The target is an HMA (heavy-metal-associated) domain-containing protein from the Parcubacteria group, possibly just one domain of it. Its site consists of two helical stretches and their neighbouring loops. The binder is a nanobody, numbered sequentially along its chain. Every structure and binding effect described here is computed, not measured.

Target sequence: MAIIKKKYNVEGMHCGACATGIQMYLSNTDGVKNVSVDYNSKKAEVEYDDAKISDEGIAKAVSELGYTIKPE

Starting binder: QVQLQESGGGLVQAGGSLRLSCAASGFTSSIHFDGWYRQAPGKEREFVAWILRRDITVYADSVKGRFTISRDNAKNTVYLQMNSLKPEDTAVYYCARLEFEDGSAPQYWGQGTQVTVSS

The two are predicted to dock like this:
């Protein structure tokens, strides 16, 4: 396994609670070790186990809430 | 017009069990998280449990192994099964919903139901 720490741009957030919701969901998605989502900058930083989840898996989880996340 | 309505609170002896229900009505989004918070007199409202998309559950450390959150989407109802209750579980329990809609995520609260655990 390898622990990856990567930065992302987040699209579609129209309020601060959106960032909180994404952070809660990703933090509790299997393979995700750490997450921070900042509403003002529209950035996220995700630390994850690449044996359990990928960029595509992170993007899918975020899309299930109606938002879009892309690697920086 | 949206409403969260709690039920199932009451008085129970330590070691006992209660099941809380939260019926949701008037909501239009299918994307939501549901949860429970509680507030003891003189204290801030504290997190108890969430149930997220794909039925992922999250618990406060103080309730892990004793409380179980579940959801019946057909009834639009969320449950909190509380086992092995302790006097420190005494609080008003509030249902909460975080609803994802139109790029926003407003949070809604119920009116609360009292749970009292006697020693």
């Amino acid at each position: 396994m390898a622990i990856i720490k990567k930065k992302y741009n987040v699209e579609g957030m129209h309020c601060g609670a959106c960032a909180t919701g994404i952070q809660m969901y990703l933090s509790n998605t299997d393979g995700v070790k750490n997450v921070s989502v900042d509403y003002n900058s529209k950035k996220a930083e995700v630390e994850y186990d690449d044996a359990k989840i990928s960029d595509e898996g992170i993007a899918k989880a975020v899309s299930e809430l109606g938002y879009t996340i892309k690697p920086e | 017009q949206v409403q969260l309505q709690e039920s199932g609170g009451g008085l129970v002896q330590a070691g006992g069990s209660l099941r809380l229900s939260c019926a949701a009505s008037g909501f239009t989004s299918s994307i939501h998280f549901d949860g429970w918070y509680r507030q003891a007199p003189g204290k801030e409202r504290e997190f108890v449990a969430w149930i997220l998309r794909r039925d992922i559950t999250v618990y406060a450390d103080s309730v892990k192994g004793r409380f179980t959150i579940s959801r019946d989407n057909a009834k639009n109802t969320v449950y909190l099964q509380m086992n092995s209750l302790k006097p420190e579980d005494t609080a008003v329990y509030y249902c909460a919903r975080l609803e994802f809609e139109d790029g926003s995520a407003p949070q809604y609260w119920g009116q609360g139901t009292q749970v009292t655990v006697s020693s």

At the start, the binder's F33 in CDR1, W50 and L52 in CDR2, and F100 in CDR3 cover a largely hydrophobic patch formed by target G21, M24, Y25, L65 and Y67. CDR2 also reaches target N28 and E64, while CDR3 meets target H14, A17 and C18. Each variant is made from the best design so far, called the parent.

If the binder undergoes L98→W and G103→Y, its complex with the target is predicted to form less readily. L98 only grazes target G21 and M24, whereas the tryptophan rests against T20 and M24. Position 103 trades its backbone hydrogen bond with target H14 for one to T20, and the binder sits differently. The two large rings may not fit the original CDR3 arrangement, and neither is kept.

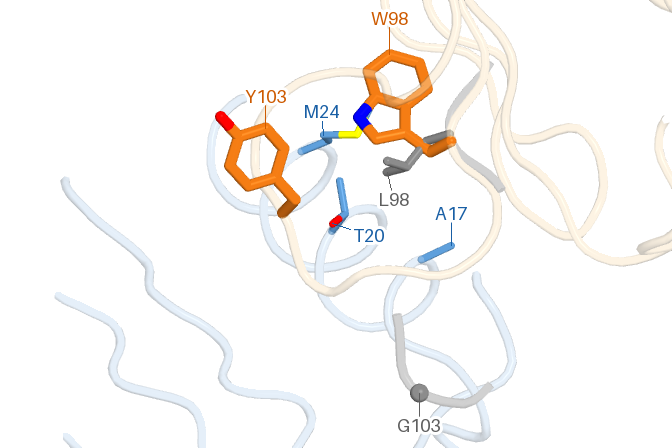
L98→W and G103→Y near target A17, T20 and M24, with the parent laid onto the new pose, old side chains gray, new ones orange and target residues blue. In every panel, a dashed line is a polar contact in that particular model; only those that persist from model to model count as bonds in the text.

With R53→L and Q107→F, the binder is expected to bind more tightly. Leucine keeps the arginine's packing against target Y25, E64 and L65 but gives up a hydrogen bond to the E64 backbone, so a compact nonpolar side chain may suit this spot. Binder L52 gains a contact with target N28 as I56 loses one. Position 107 has no steady contact before or after, though its contribution cannot be excluded. This variant becomes the parent.

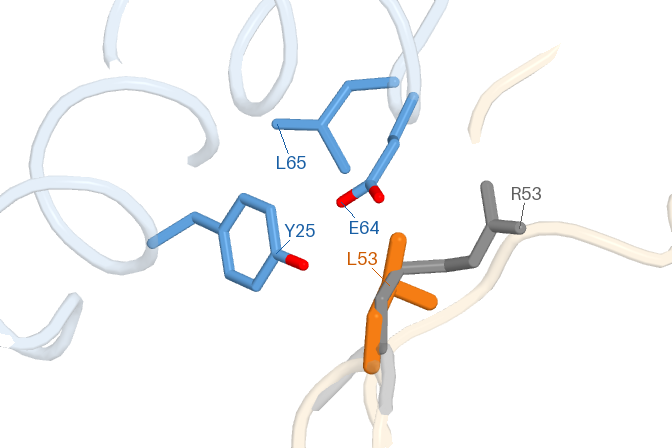
R53→L beside target Y25, E64 and L65.

Predicted affinity with L53→H and R54→L is severely compromised. In the parent, L53 lies against target Y25, E64 and L65, and R54 forms a salt bridge with E64. The swaps make the first position more polar and remove the charge from the second. The variant cannot be placed reliably on the target, so its contacts are unknown, and the parent stays.

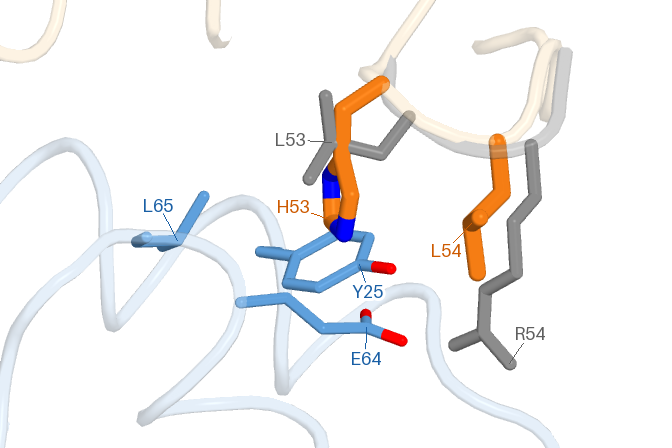
L53→H and R54→L laid onto the parent's pose, with target Y25, E64 and L65.

In this model, F100→I and S104→F appear to leave the binder much worse at binding the target. The parent's F100 ring spans target G21, L65 and Y67, while S104 skims H14, C15, C18 and Y67. No dependable pose emerges. Losing the ring at 100 or crowding the loops at 104 could be responsible, and both swaps are dropped.

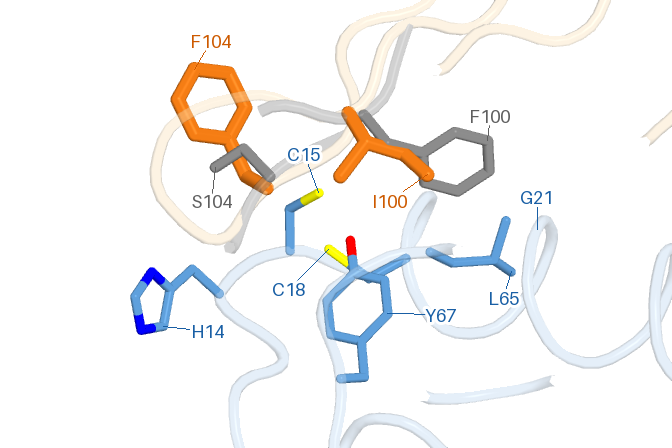
F100→I and S104→F laid onto the parent's pose, with target H14, C15, C18, G21, L65 and Y67.

If the binder takes L52→V and L53→I, the complex is predicted to form far less readily. Position 52 keeps target Y25 but loses M24 and N28, and position 53 keeps Y25 and E64 but loses L65. Both replacements are hydrophobic, yet they branch closer to the backbone, and valine is shorter. Reach and shape therefore seem to matter here, and the leucines stay.

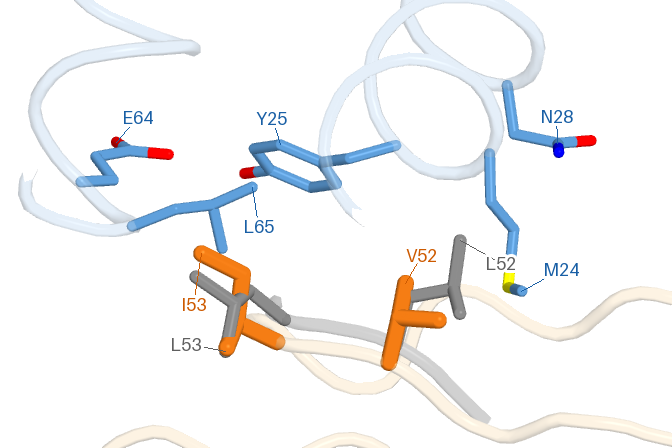
L52→V and L53→I with target M24, Y25, N28, E64 and L65.

With L53→F and F100→H, the binder is expected to bind much less tightly. Both parent residues touch target L65, and the variant has no trustworthy placement. Phenylalanine may be too bulky beside target Y25, or histidine too polar for the surface around G21 and Y67. The parent is retained.

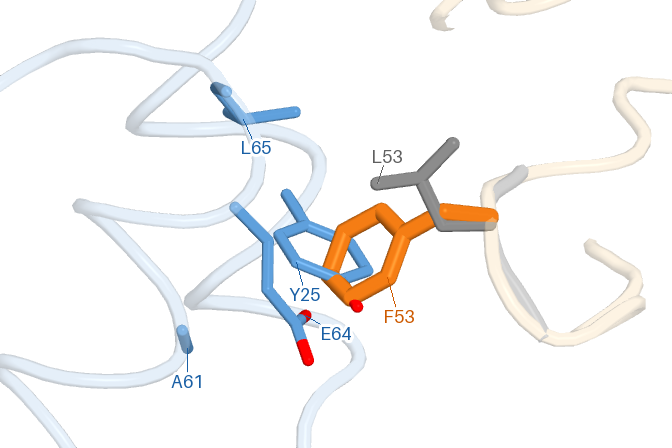
L53→F laid onto the parent's pose, with target Y25, A61, E64 and L65.

For L53→F and R54→S, computed affinity falls sharply. The larger ring again replaces the leucine lying on target Y25 and L65, now alongside a serine that cannot form the salt bridge to E64. The pose is uncertain and the pair is discarded. Since F53 has a partner swap both times, its own cost is unresolved.

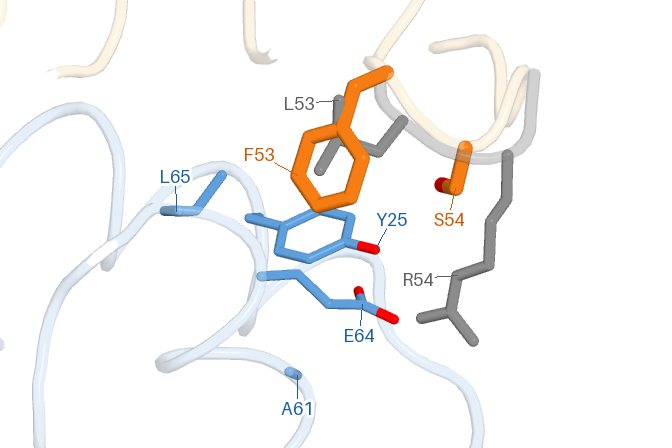
L53→F and R54→S laid onto the parent's pose, with target Y25, A61, E64 and L65.

As modelled, L52→D and S104→G leave the binder far worse at binding. L52 normally covers target M24, Y25 and N28, where burying a carboxylate would probably be costly. Glycine removes a side chain with only glancing contacts but may loosen CDR3. There is no reliable pose to check either idea against, and the parent stands.

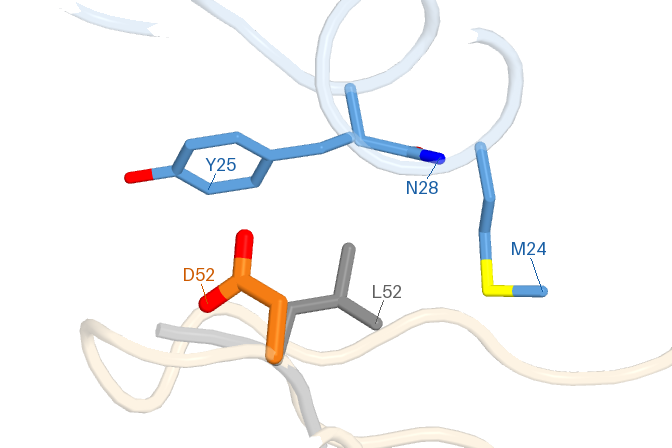
L52→D laid onto the parent's pose, with target M24, Y25 and N28.

If the binder undergoes L53→P and R54→G, the complex is expected to form much less readily. Both the leucine against target Y25 and L65 and the arginine paired with E64 are removed. A rigid proline next to a flexible glycine could also reshape CDR2. The variant finds no convincing position and is set aside.

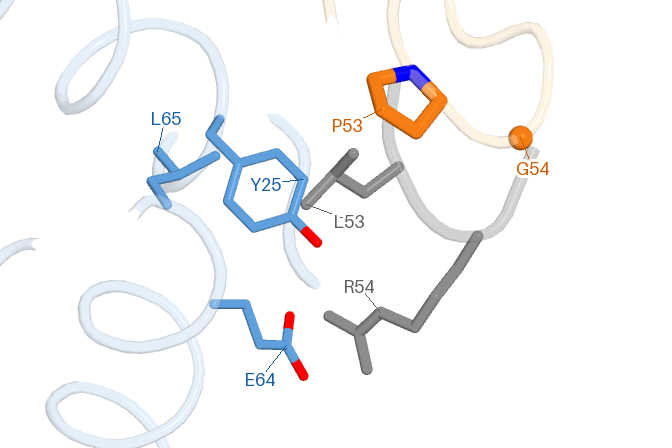
L53→P and R54→G with target Y25, E64 and L65.

With F33→I and G103→F, predicted binding is far weaker. The parent's F33 touches target G21, M24, Y25 and L65, a spread that isoleucine may be unable to cover. G103 hydrogen-bonds to the backbone of target H14, an approach that a large side chain could obstruct. The new contacts cannot be established, and neither swap is kept.

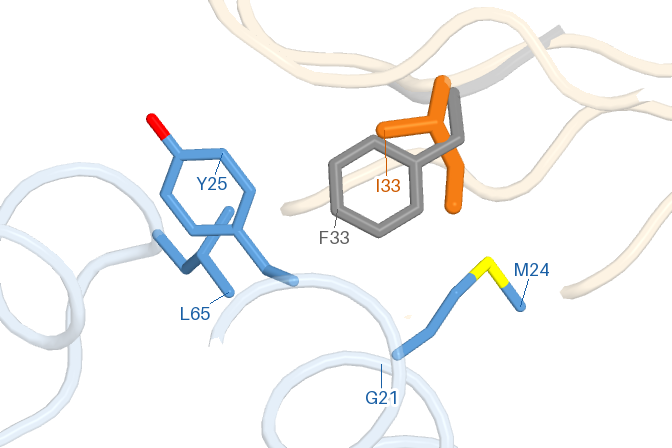
F33→I laid onto the parent's pose, with target G21, M24, Y25 and L65.

Modelled affinity for I31→H and R54→L is heavily compromised. Histidine replaces a nonpolar contact with target L65, and leucine cannot pair with the charge on target E64. No reliable pose results even with L53 intact, which suggests that at least one of these two contacts matters. The parent is unchanged.

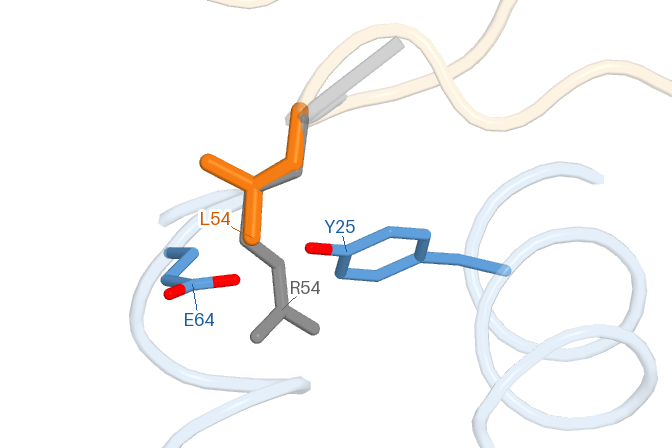
R54→L laid onto the parent's pose, with target Y25 and E64.

In this model, G103→I and S104→T appear to make the binder much poorer at binding. They put two beta-branched residues where the parent bonds to the backbone of target H14 and brushes C15, C18 and Y67. The loop may need glycine's small size or freedom to turn, although the variant's placement is too uncertain to show this. Both swaps are rejected.

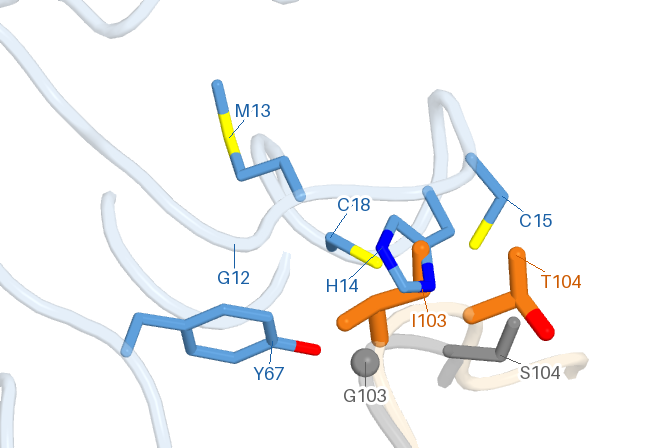
G103→I and S104→T laid onto the parent's pose, with target G12, M13, H14, C15, C18 and Y67.

If the binder takes H32→Y and E101→R, the complex is predicted to form more readily. Neither position touches the target steadily before or after, but binder S104 gains a backbone hydrogen bond with target Y67. The effect may be indirect, through loop shape or the charge reversal at 101, and cannot be assigned to one swap. Both pass into the new parent.

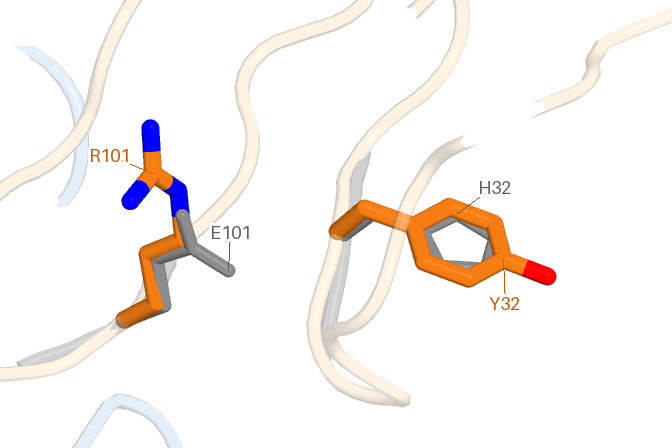
H32→Y and E101→R, with no target residue close enough to draw.

With I31→T and V58→I, the binder is expected to bind far less tightly. Position 31 leaves target L65 and merely grazes A17, while position 58 adds target M24 and Y25 to its contact with N28. These additions come in a different pose, so they probably reflect a displaced binder more than a better local fit. The parent stays.

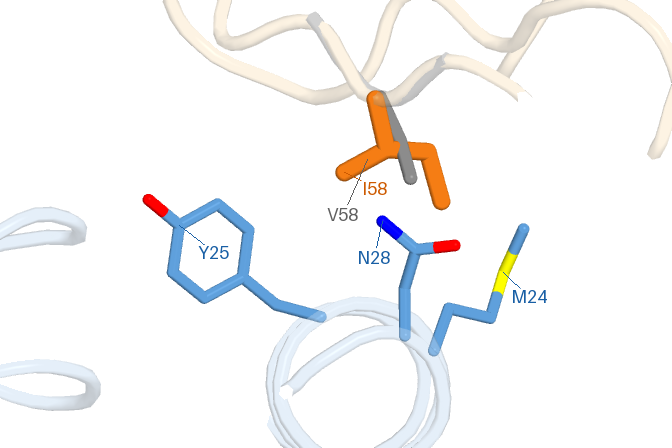
V58→I with target M24, Y25 and N28, the parent laid onto the new pose.

Predicted affinity for S104→I and P106→E is improved. Position 104 loses its hydrogen bond with target Y67 and only lightly meets H14, C15, C18 and Y67, while neither residue at 106 makes a lasting contact. Binder F107, however, now leans on target T20. Replacing proline may let CDR3 settle differently, but the contacts do not fully explain the gain. This variant becomes the parent.

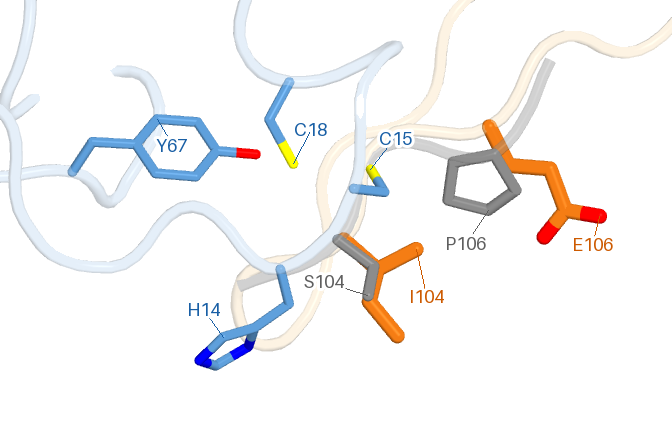
S104→I and P106→E with target H14, C15, C18 and Y67.

As modelled, L52→Q and F107→W leave the binder much worse at binding. Glutamine keeps target Y25 and hydrogen-bonds to the M24 backbone, but loses leucine's packing against M24 and N28. Where F107 rests on target A17 and T20, tryptophan scarcely reaches A17. The new hydrogen bond apparently does not repay the lost packing, and the parent is kept.

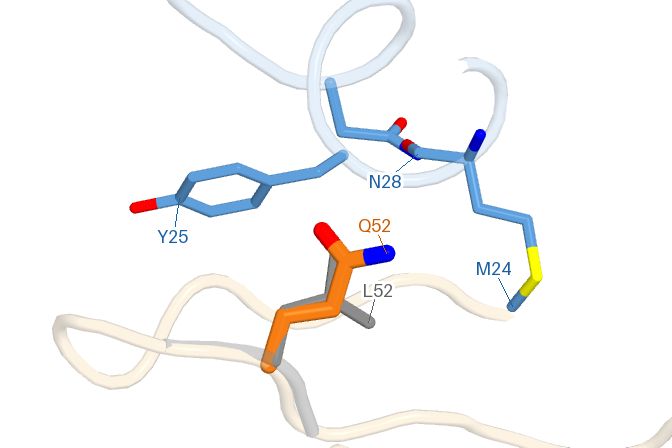
L52→Q with target M24, Y25 and N28.

The best design overall carries H32→Y, R53→L, E101→R, S104→I, P106→E and Q107→F. It is predicted to bind far better than the starting binder, and its interface is modelled with confidence.

Final binder: QVQLQESGGGLVQAGGSLRLSCAASGFTSSIYFDGWYRQAPGKEREFVAWILLRDITVYADSVKGRFTISRDNAKNTVYLQMNSLKPEDTAVYYCARLEFRDGIAEFYWGQGTQVTVSS

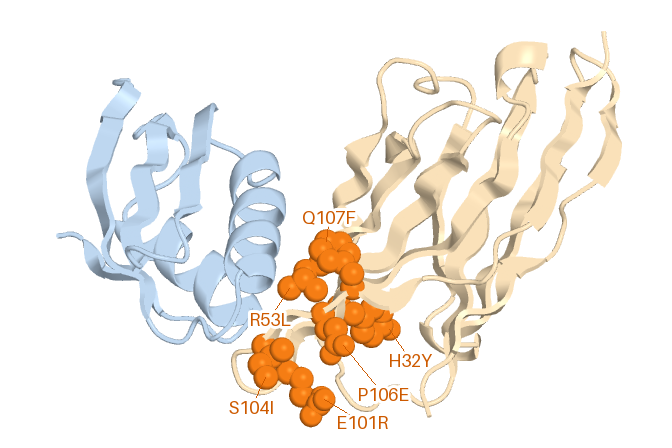
The final complex, with the target pale blue, the binder pale orange and side chains that differ from the start as orange spheres.

The predictions favor a binder that covers target G21, M24, Y25, L65 and Y67 with well-fitted nonpolar side chains: aromatic rings at binder positions 33, 50 and 100, isoleucine at 31, and leucines at 52 and 53. Around this core, binder V58 meets target N28, A105 meets A17 and C18, and F107 meets A17 and T20. Two polar links appear worth keeping: the backbone bond from binder G103 to target H14, and the salt bridge from binder R54 to target E64, which holds despite the like charge of target K60 nearby.

Variants fare worse in the predictions when they shorten position 52 or make it polar, put polar residues at 31, replace F33, F100 or R54, add a side chain at 103, or exchange L53 for a ring or a beta-branched residue. All swaps come in pairs, so these preferences are inferences. The most promising room for change lies at binder positions with little initial contact, such as 32, 101, 104, 106 and 107, provided the hydrophobic core and its pose are preserved.